Interviewer: The target is bacterial 50S ribosomal protein L30: MELRRGRRRRVASKKLKLQLTRSLIGLSPKQEATVRALGLRHINQVVVHEDTATIRGMIAKVPHVLRVNHEA

The starting antibody Fv, numbered sequentially along each chain, is: VH: EVQLLESGGGLVQPGGSLRLSCAASGFTFEDYEMNWVRQAPGKGLEWVSSIDNDGGNTYYADSLKGRFTISRDNSKNTLYLQMNSLRAEDTAVYYCARQHVLSFLIWGQGTLVTVSS VL: QSVLTQPPSASGTPGQRVTISCTGTSSDVGDLDFVSWYQQLPGTAPKLLIYGAEFRPSGVPNRFSGSKSGTSASLAISGLRSEDFADYYCGTELYKSNTYVFGGGTRLEIK

Folding the sequences together gives this model.
């Protein structure tokens, strides 16, 4: 599904599935705290969150170490 | 409905052991980091331990000095706390809590552990 | 423990606004980006009021608000009601150790 531009939405997804794809080594203290706040502690760990503005904001701070999938 | 229910509390002598359980229902247990938090009678909250959603890492308050072991069985939707070498200062209500954004959103009702001669 | 300091008590009258402070006393606390606030009524489990310093979980009234500045955080309660007279705890992760601490708690009393 396309990235949101101009707040357009196709079909609302209630869940986001996040996977940590790189280690926490080398992240700044704030980036590491954000990854940990998402519930991720080690590489390849997977967590699920509600798709909220708060969670999306956290993802946006560390996008290059996460794989993000929408889930119903 | 999302619920956490602790059990296994009771009266135990100093130096003894006790295993607490927390049964989870109404949510996908393996998606969440879980915690134990305790509260001595008339005192404040004290964080005890946490465990990753998949059991990959465990963390403990320094005050425990290796006496407690947190574990989980995701196939049984159950969190555990093995408490050894119990002391009078371990007397408390022990809460199981589900984590959300480094905070505890869902709490059980607690189980009382009393360590007394 | 002493890592987060709260006043032991606060007081207010119904309809007023009060604030409860939570101050980090160690570099391990950081800037409190993920501070949380809990309410505990007598004989009950704690209830999360604020997470991430400022966000309310679903079902928490908007008269509860959180803010932070530097190594201090505040919980503000506006329009005080009789059910708000309870104990309040702040809490935060200690970032380097992946451990958690609560403040000592603040008892909010009717004046």
């Amino acid at each position: 599904m396309e990235l949101r531009r101009g707040r357009r939405r196709r079909v609302a997804s209630k869940k986001l599935k996040l996977q940590l794809t790189r280690s926490l080594i080398g992240l700044s203290p704030k980036q590491e705290a954000t990854v940990r706040a998402l519930g991720l502690r080690h590489i390849n760990q997977v967590v699920v969150h509600e798709d909220t503005a708060t969670i999306r904001g956290m993802i946006a701070k560390v996008p290059h170490v996460l794989r993000v999938n929408h889930e119903a | 409905e999302v619920q956490l229910l602790e059990s296994g509390g009771g009266l135990v002598q100093p130096g003894g052991s006790l295993r607490l359980s927390c049964a989870a229902s109404g949510f996908t247990f393996e998606d969440y980091e879980m915690n134990w938090v305790r509260q001595a009678p008339g005192k404040g909250l004290e964080w005890v331990s946490s465990i990753d959603n998949d059991g990959g890492n465990t963390y403990y308050a320094d005050s425990l000095k290796g006496r407690f072991t947190i574990s989980r069985d995701n196939s049984k939707n159950t969190l555990y706390l093995q408490m050894n070498s119990l002391r009078a200062e371990d007397t408390a209500v022990y809460y199981c809590a589900r984590q959300h954004v480094l905070s505890f959103l869902i709490w059980g009702q607690g189980t009382l552990v009393t360590v007394s001669s | 423990q002493s890592v987060l300091t709260q006043p032991p008590s606060a007081s207010g009258t119904p309809g007023q606004r009060v604030t409860i402070s939570c101050t980090g006393t160690s570099s391990d606390v950081g800037d409190l980006d993920f501070v949380s606030w809990y309410q505990q009524l007598p004989g009950t489990a704690p209830k999360l009021l604020i997470y991430g310093a400022e966000f309310r979980p679903s079902g928490v009234p908007n008269r509860f608000s959180g803010s932070k500045s530097g190594t201090s955080a505040s919980l503000a309660i506006s329009g005080l009601r009789s059910e708000d007279f309870a104990d309040y705890y702040c809490g935060t992760e200690l970032y380097k150790s992946n451990t958690y601490v609560f403040g000592g708690g603040t008892r909010l009393e009717i004046k």

Designer: Every structure and outcome here is a computed prediction, with no binding measurements behind it.

Interviewer: Light-chain Y51, in the framework, just grazes target T54. What's the verdict on Y51S?

Designer: Detrimental, by prediction. Serine makes no lasting target contact, and light-chain F55 loses its packing on T54, although light-chain E93 gains a salt bridge to target R41. The tyrosine may help hold F55 in place, so it stays.

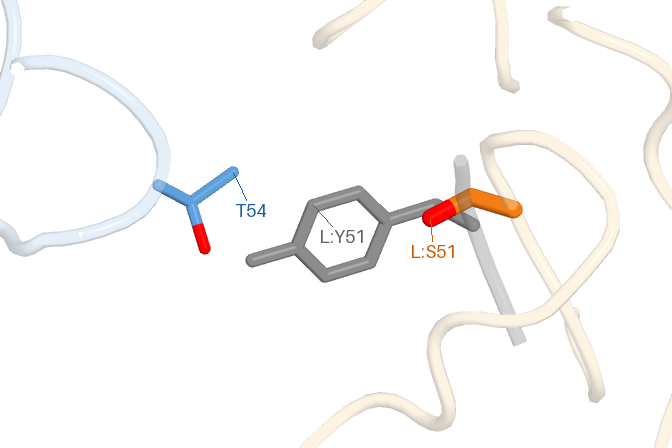
Light-chain Y51S near target T54, with the old side chain gray, the new one orange and target residues blue. Dashes in these pictures mark polar contacts in a single prediction; only those that persist from model to model count as bonds in the text.

Interviewer: Light-chain E93, in CDR-L3, lightly touches target R36 and R41. Is E93W likely to gain or lose affinity?

Designer: It is predicted to lose a great deal. The variant has no reliable binding position, so I can't describe new contacts. A bulky, uncharged ring probably suits the space near these arginines less well than glutamate.

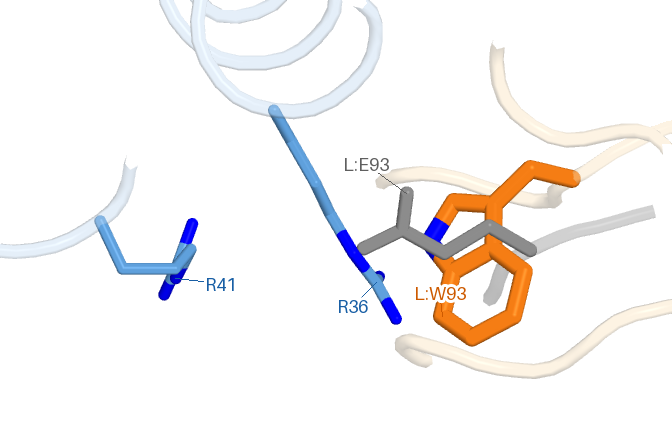
Light-chain E93W with target R36 and R41.

Interviewer: Heavy-chain L102, in CDR-H3, rests against target R36 and A37. Would L102K bind less well than the best design so far?

Designer: Yes, far less well in the model, which can't place the antibody with confidence. Lysine likely brings an unwelcome positive charge to a snug nonpolar contact beside an arginine.

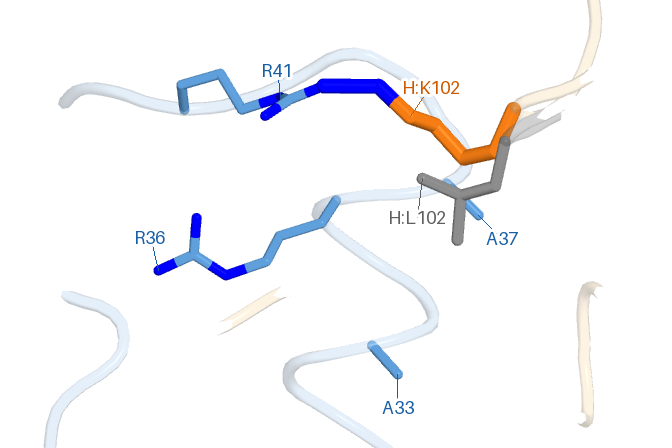
Heavy-chain L102K with target A33, R36, A37 and R41.

Interviewer: Take that same leucine on R36 and A37. Does heavy-chain L102R weaken or strengthen binding?

Designer: It sharply weakens predicted binding, and the arrangement is again uncertain. Arginine offers more hydrogen bonds than lysine, but presumably shares its problem: a long, charged side chain where leucine fits against the helix.

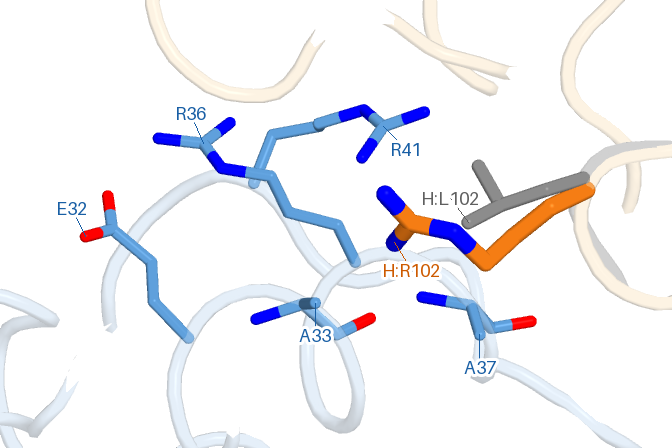
Heavy-chain L102R laid onto the earlier design's pose, with target E32, A33, R36, A37 and R41.

Interviewer: Heavy-chain E33, in CDR-H1, forms a salt bridge with target R41. Does E33Q hurt or help?

Designer: Neither, as modelled. Glutamine settles against target G39, while R41 picks up a salt bridge from light-chain E93 and a hydrogen bond from light-chain N98. Those partners may make up for the lost charge. With no gain, E33 stays.

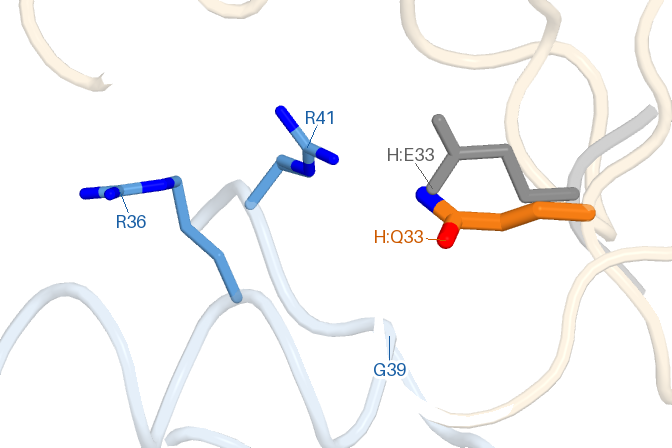
Heavy-chain E33Q with target R36, G39 and R41.

Interviewer: Light-chain D31, in CDR-L1, pairs with the charge of target K30. Is D31T bad news for binding?

Designer: It is predicted to be neither good nor bad. Threonine has no steady target contact, but light-chain D33 also pairs with K30, which may make this aspartate dispensable. The mutation isn't kept.

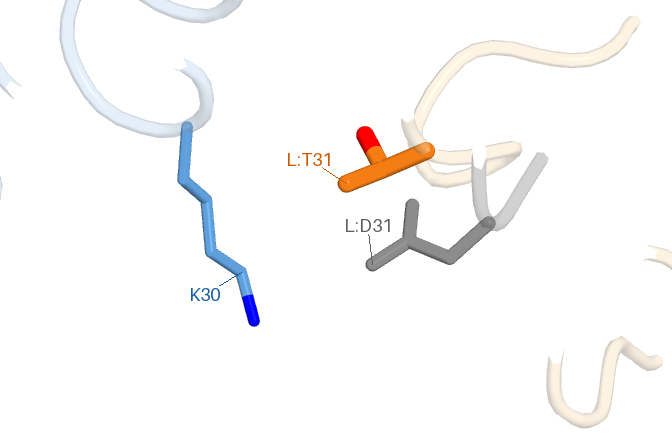
Light-chain D31T with target K30.

Interviewer: Light-chain N98, in CDR-L3, hydrogen-bonds to target R36. Your verdict on N98D?

Designer: Neutral, by prediction, so N98 remains. Aspartate forms salt bridges with target R36 and R41, but acidic residues already lie near them, and the cost of pulling another charge out of water may cancel the benefit.

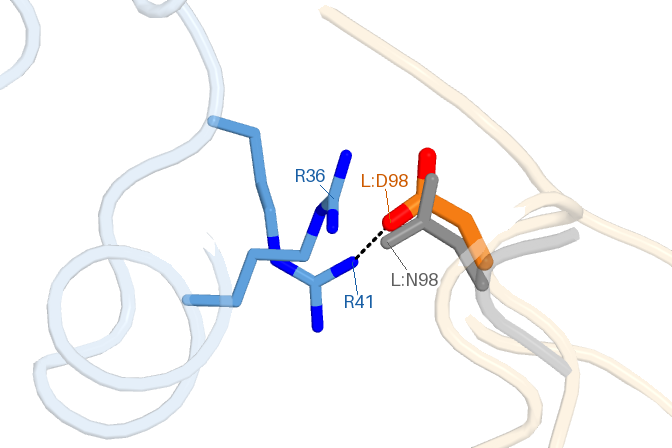
Light-chain N98D with target R36 and R41.

Interviewer: Light-chain F34, in CDR-L1, lies against target A33, T34, A37 and M58. Would you expect F34I to gain or lose affinity?

Designer: The prediction is a large loss, with no dependable placement on the target. Isoleucine is hydrophobic too, but its shorter, branched shape probably can't cover this helical surface as a flat ring does.

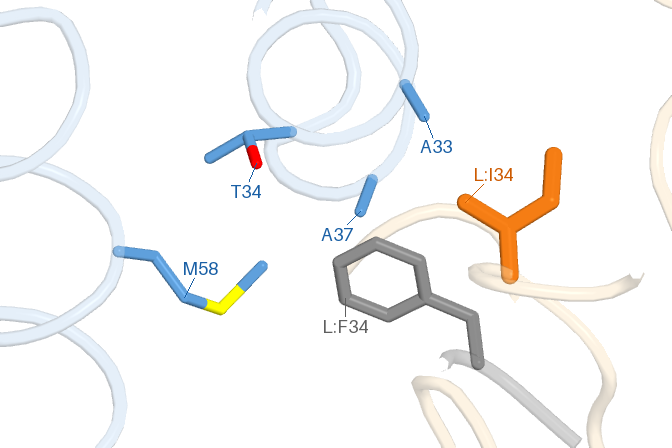
Light-chain F34I with target A33, T34, A37 and M58.

Interviewer: Back to heavy-chain L102 and its packing against target R36 and A37. Would L102T bind less well than the best design so far?

Designer: Yes, predicted binding is much poorer, and no trustworthy complex emerges. Threonine is uncharged, so charge alone can't explain all the substitutions here. Together they suggest a need for leucine's nonpolar bulk and shape.

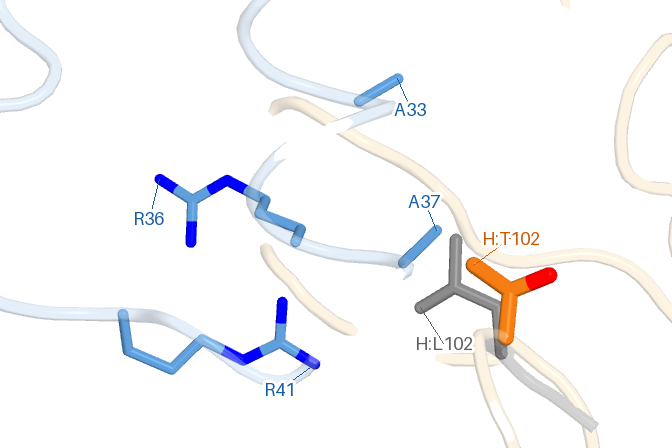
Heavy-chain L102T laid onto the earlier design's pose, with target A33, R36, A37 and R41.

Interviewer: Heavy-chain Y32, in CDR-H1, has no lasting contact with the target. Does Y32H weaken or strengthen binding?

Designer: It strengthens predicted binding, and this becomes the best design so far. Histidine makes no steady contact either, so the contacts don't explain the gain. An effect on loop shape is only a guess.

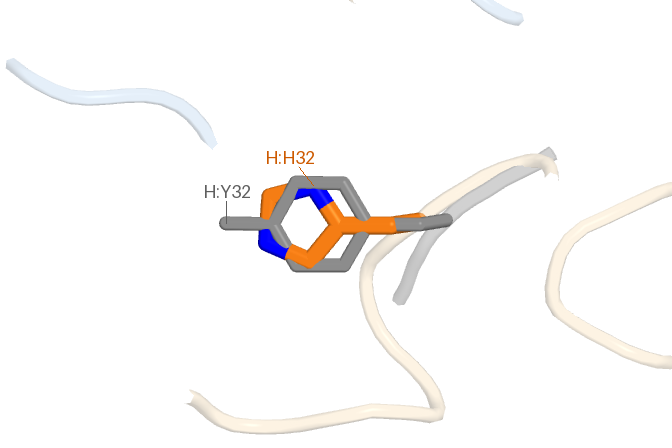
Heavy-chain Y32H, with no target residue close enough to draw.

Interviewer: Light-chain Y100, in CDR-L3, also lacks a steady target contact. With heavy-chain H32 now in place, does Y100F hurt or help?

Designer: Neither, in the prediction. Phenylalanine doesn't engage the target either, and the missing hydroxyl seems to matter little. Y100 stays.

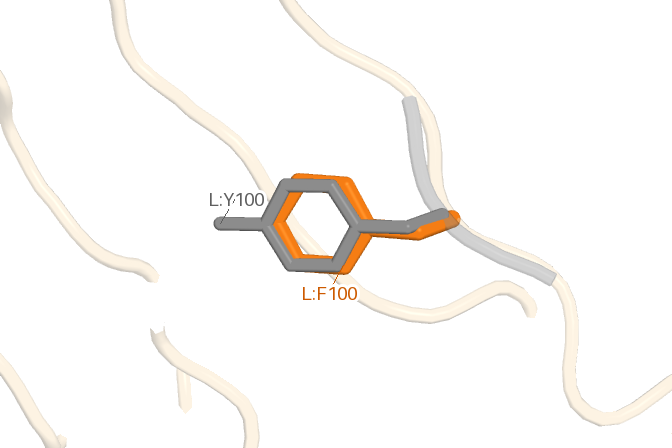
Light-chain Y100F, with no target residue near enough to show.

Interviewer: Heavy-chain D31, in CDR-H1, sits against target V48. Is D31Y bad news for binding?

Designer: No, the model makes it good news, and it is carried forward. Tyrosine spreads over target V46, V47 and V48, a nonpolar stretch of strand that probably suits a ring better than a carboxylate. Elsewhere, heavy-chain D52 goes from packing against target R41 to forming a salt bridge with it, while light-chain Y95 loses contact with target P29.

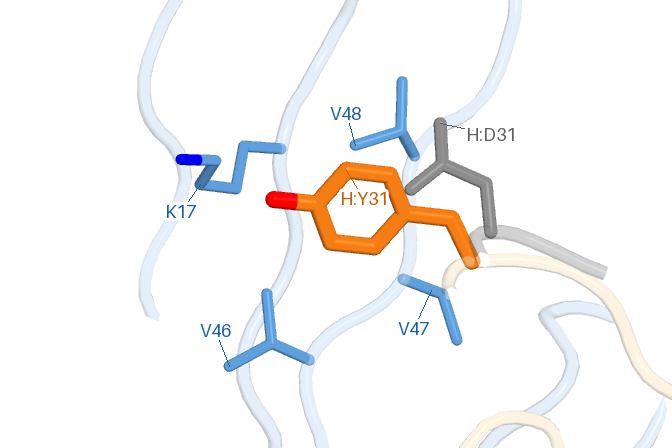
Heavy-chain D31Y with target K17, V46, V47 and V48.

Interviewer: That light-chain Y95, in CDR-L3, only brushes target R36. What's the verdict on Y95L?

Designer: Beneficial, as computed, and it joins the best design so far. Leucine packs against target A33, and heavy-chain E33 gains a salt bridge to R36. The smaller nonpolar side chain may fit the helix better and leave the arginine room to reach its partner.

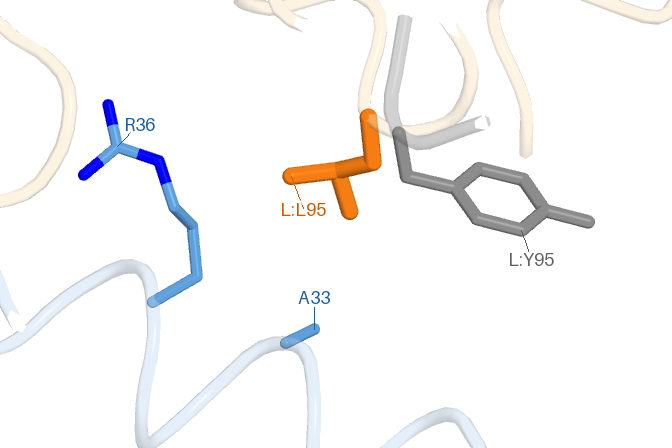
Light-chain Y95L with target A33 and R36.

Interviewer: In this updated design, light-chain E93 has a salt bridge to target R36. Is E93W likely to gain or lose affinity here?

Designer: It is predicted to lose affinity, so E93 stays. Tryptophan hardly reaches R36. Light-chain N98 gains a hydrogen bond to that arginine, but heavy-chain E33 loses its bridge to it, and heavy-chain Y31 comes away from target K17 and V46. In both backgrounds, the likely trouble is trading a helpful charge for bulk.

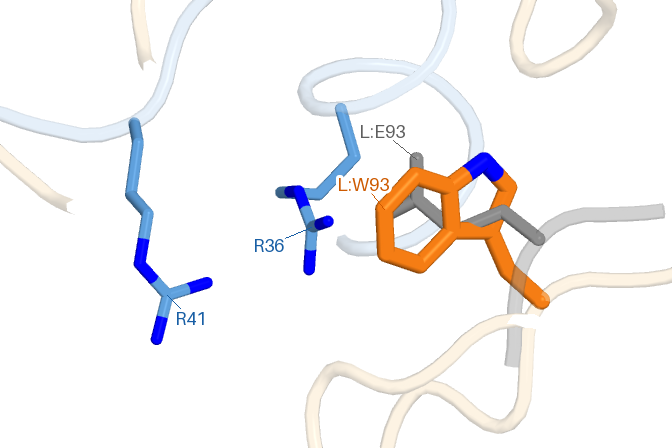
Light-chain E93W in the updated design, with target R36 and R41.

Interviewer: Heavy-chain N57, in CDR-H2, leans on target R41. Would N57S bind less well than the best design so far?

Designer: No, about as well by prediction, and it isn't adopted. Serine hydrogen-bonds to target H42, as heavy-chain D52 now does, while heavy-chain D54 loses its own bond to H42. The loop seems to trade polar contacts without net benefit.

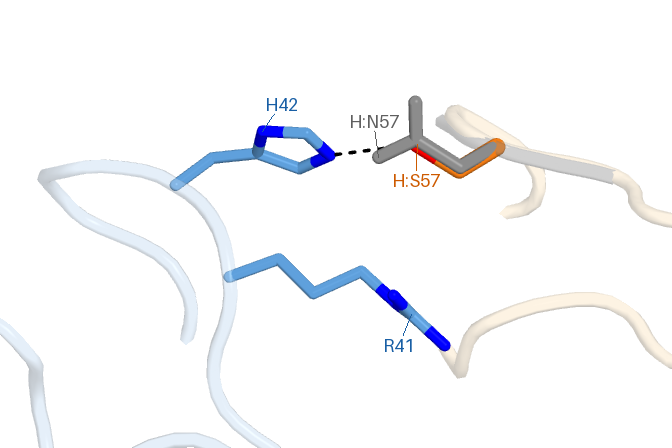
Heavy-chain N57S with target R41 and H42.

Interviewer: Light-chain D33, in CDR-L1, makes a salt bridge with target K30. Does D33Y weaken or strengthen binding?

Designer: It weakens predicted binding and is left out. Tyrosine lies against K30 but can't pair with its charge. Light-chain F34 gains packing on target T34, yet heavy-chain Y31 loses K17, V46 and V47, suggesting that the ring shifts the whole antibody.

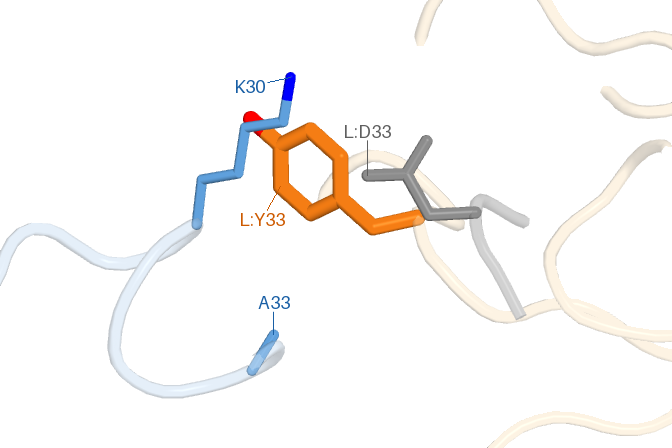
Light-chain D33Y with target K30 and A33.

Interviewer: Which design comes out best overall?

Designer: The one carrying heavy-chain Y32H and D31Y with light-chain Y95L. It is predicted to bind far better than the start, with a confidently modelled interface. Its sequence is: VH: EVQLLESGGGLVQPGGSLRLSCAASGFTFEYHEMNWVRQAPGKGLEWVSSIDNDGGNTYYADSLKGRFTISRDNSKNTLYLQMNSLRAEDTAVYYCARQHVLSFLIWGQGTLVTVSS VL: QSVLTQPPSASGTPGQRVTISCTGTSSDVGDLDFVSWYQQLPGTAPKLLIYGAEFRPSGVPNRFSGSKSGTSASLAISGLRSEDFADYYCGTELLKSNTYVFGGGTRLEIK

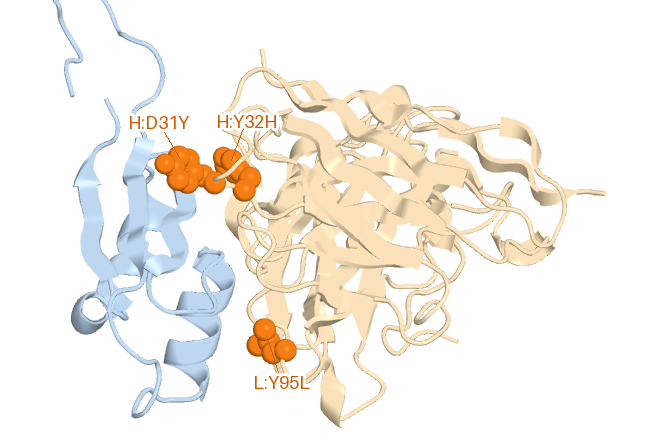
The whole final complex, with the target pale blue, the binder pale orange and side chains that differ from the start as orange spheres.

Interviewer: So what does this target want from a binder?

Designer: The predictions favor well-fitted nonpolar side chains on its helix and strand. That means leucine at heavy-chain 102 against target R36 and A37, phenylalanine at light-chain 34 over A33 and A37, leucine at light-chain 95 on A33, and tyrosine at heavy-chain 31 across K17 and V46 to V48. Heavy-chain V101 covers target M58, and light-chain Y51 and F55 meet T54. Histidine is favored at heavy-chain 32, for reasons the contacts don't show.

Around that packing, they favor acidic partners for the target's positive charges: light-chain D33 for K30, light-chain E93 and heavy-chain E33 for R36, and heavy-chain E33 and D52 for R41. Heavy-chain N53 and D54 add hydrogen bonds to target Q45, the V46 backbone and H42. Not every salt bridge counts, since removing the charge at light-chain 31 or heavy-chain 33, or adding one at light-chain 98, changes little in the starting design.

They argue against positively charged or small polar residues at heavy-chain 102, against replacing the rings at light-chain 34 and 51 with smaller side chains, and against bulky aromatics in place of the acids at light-chain 33 and 93.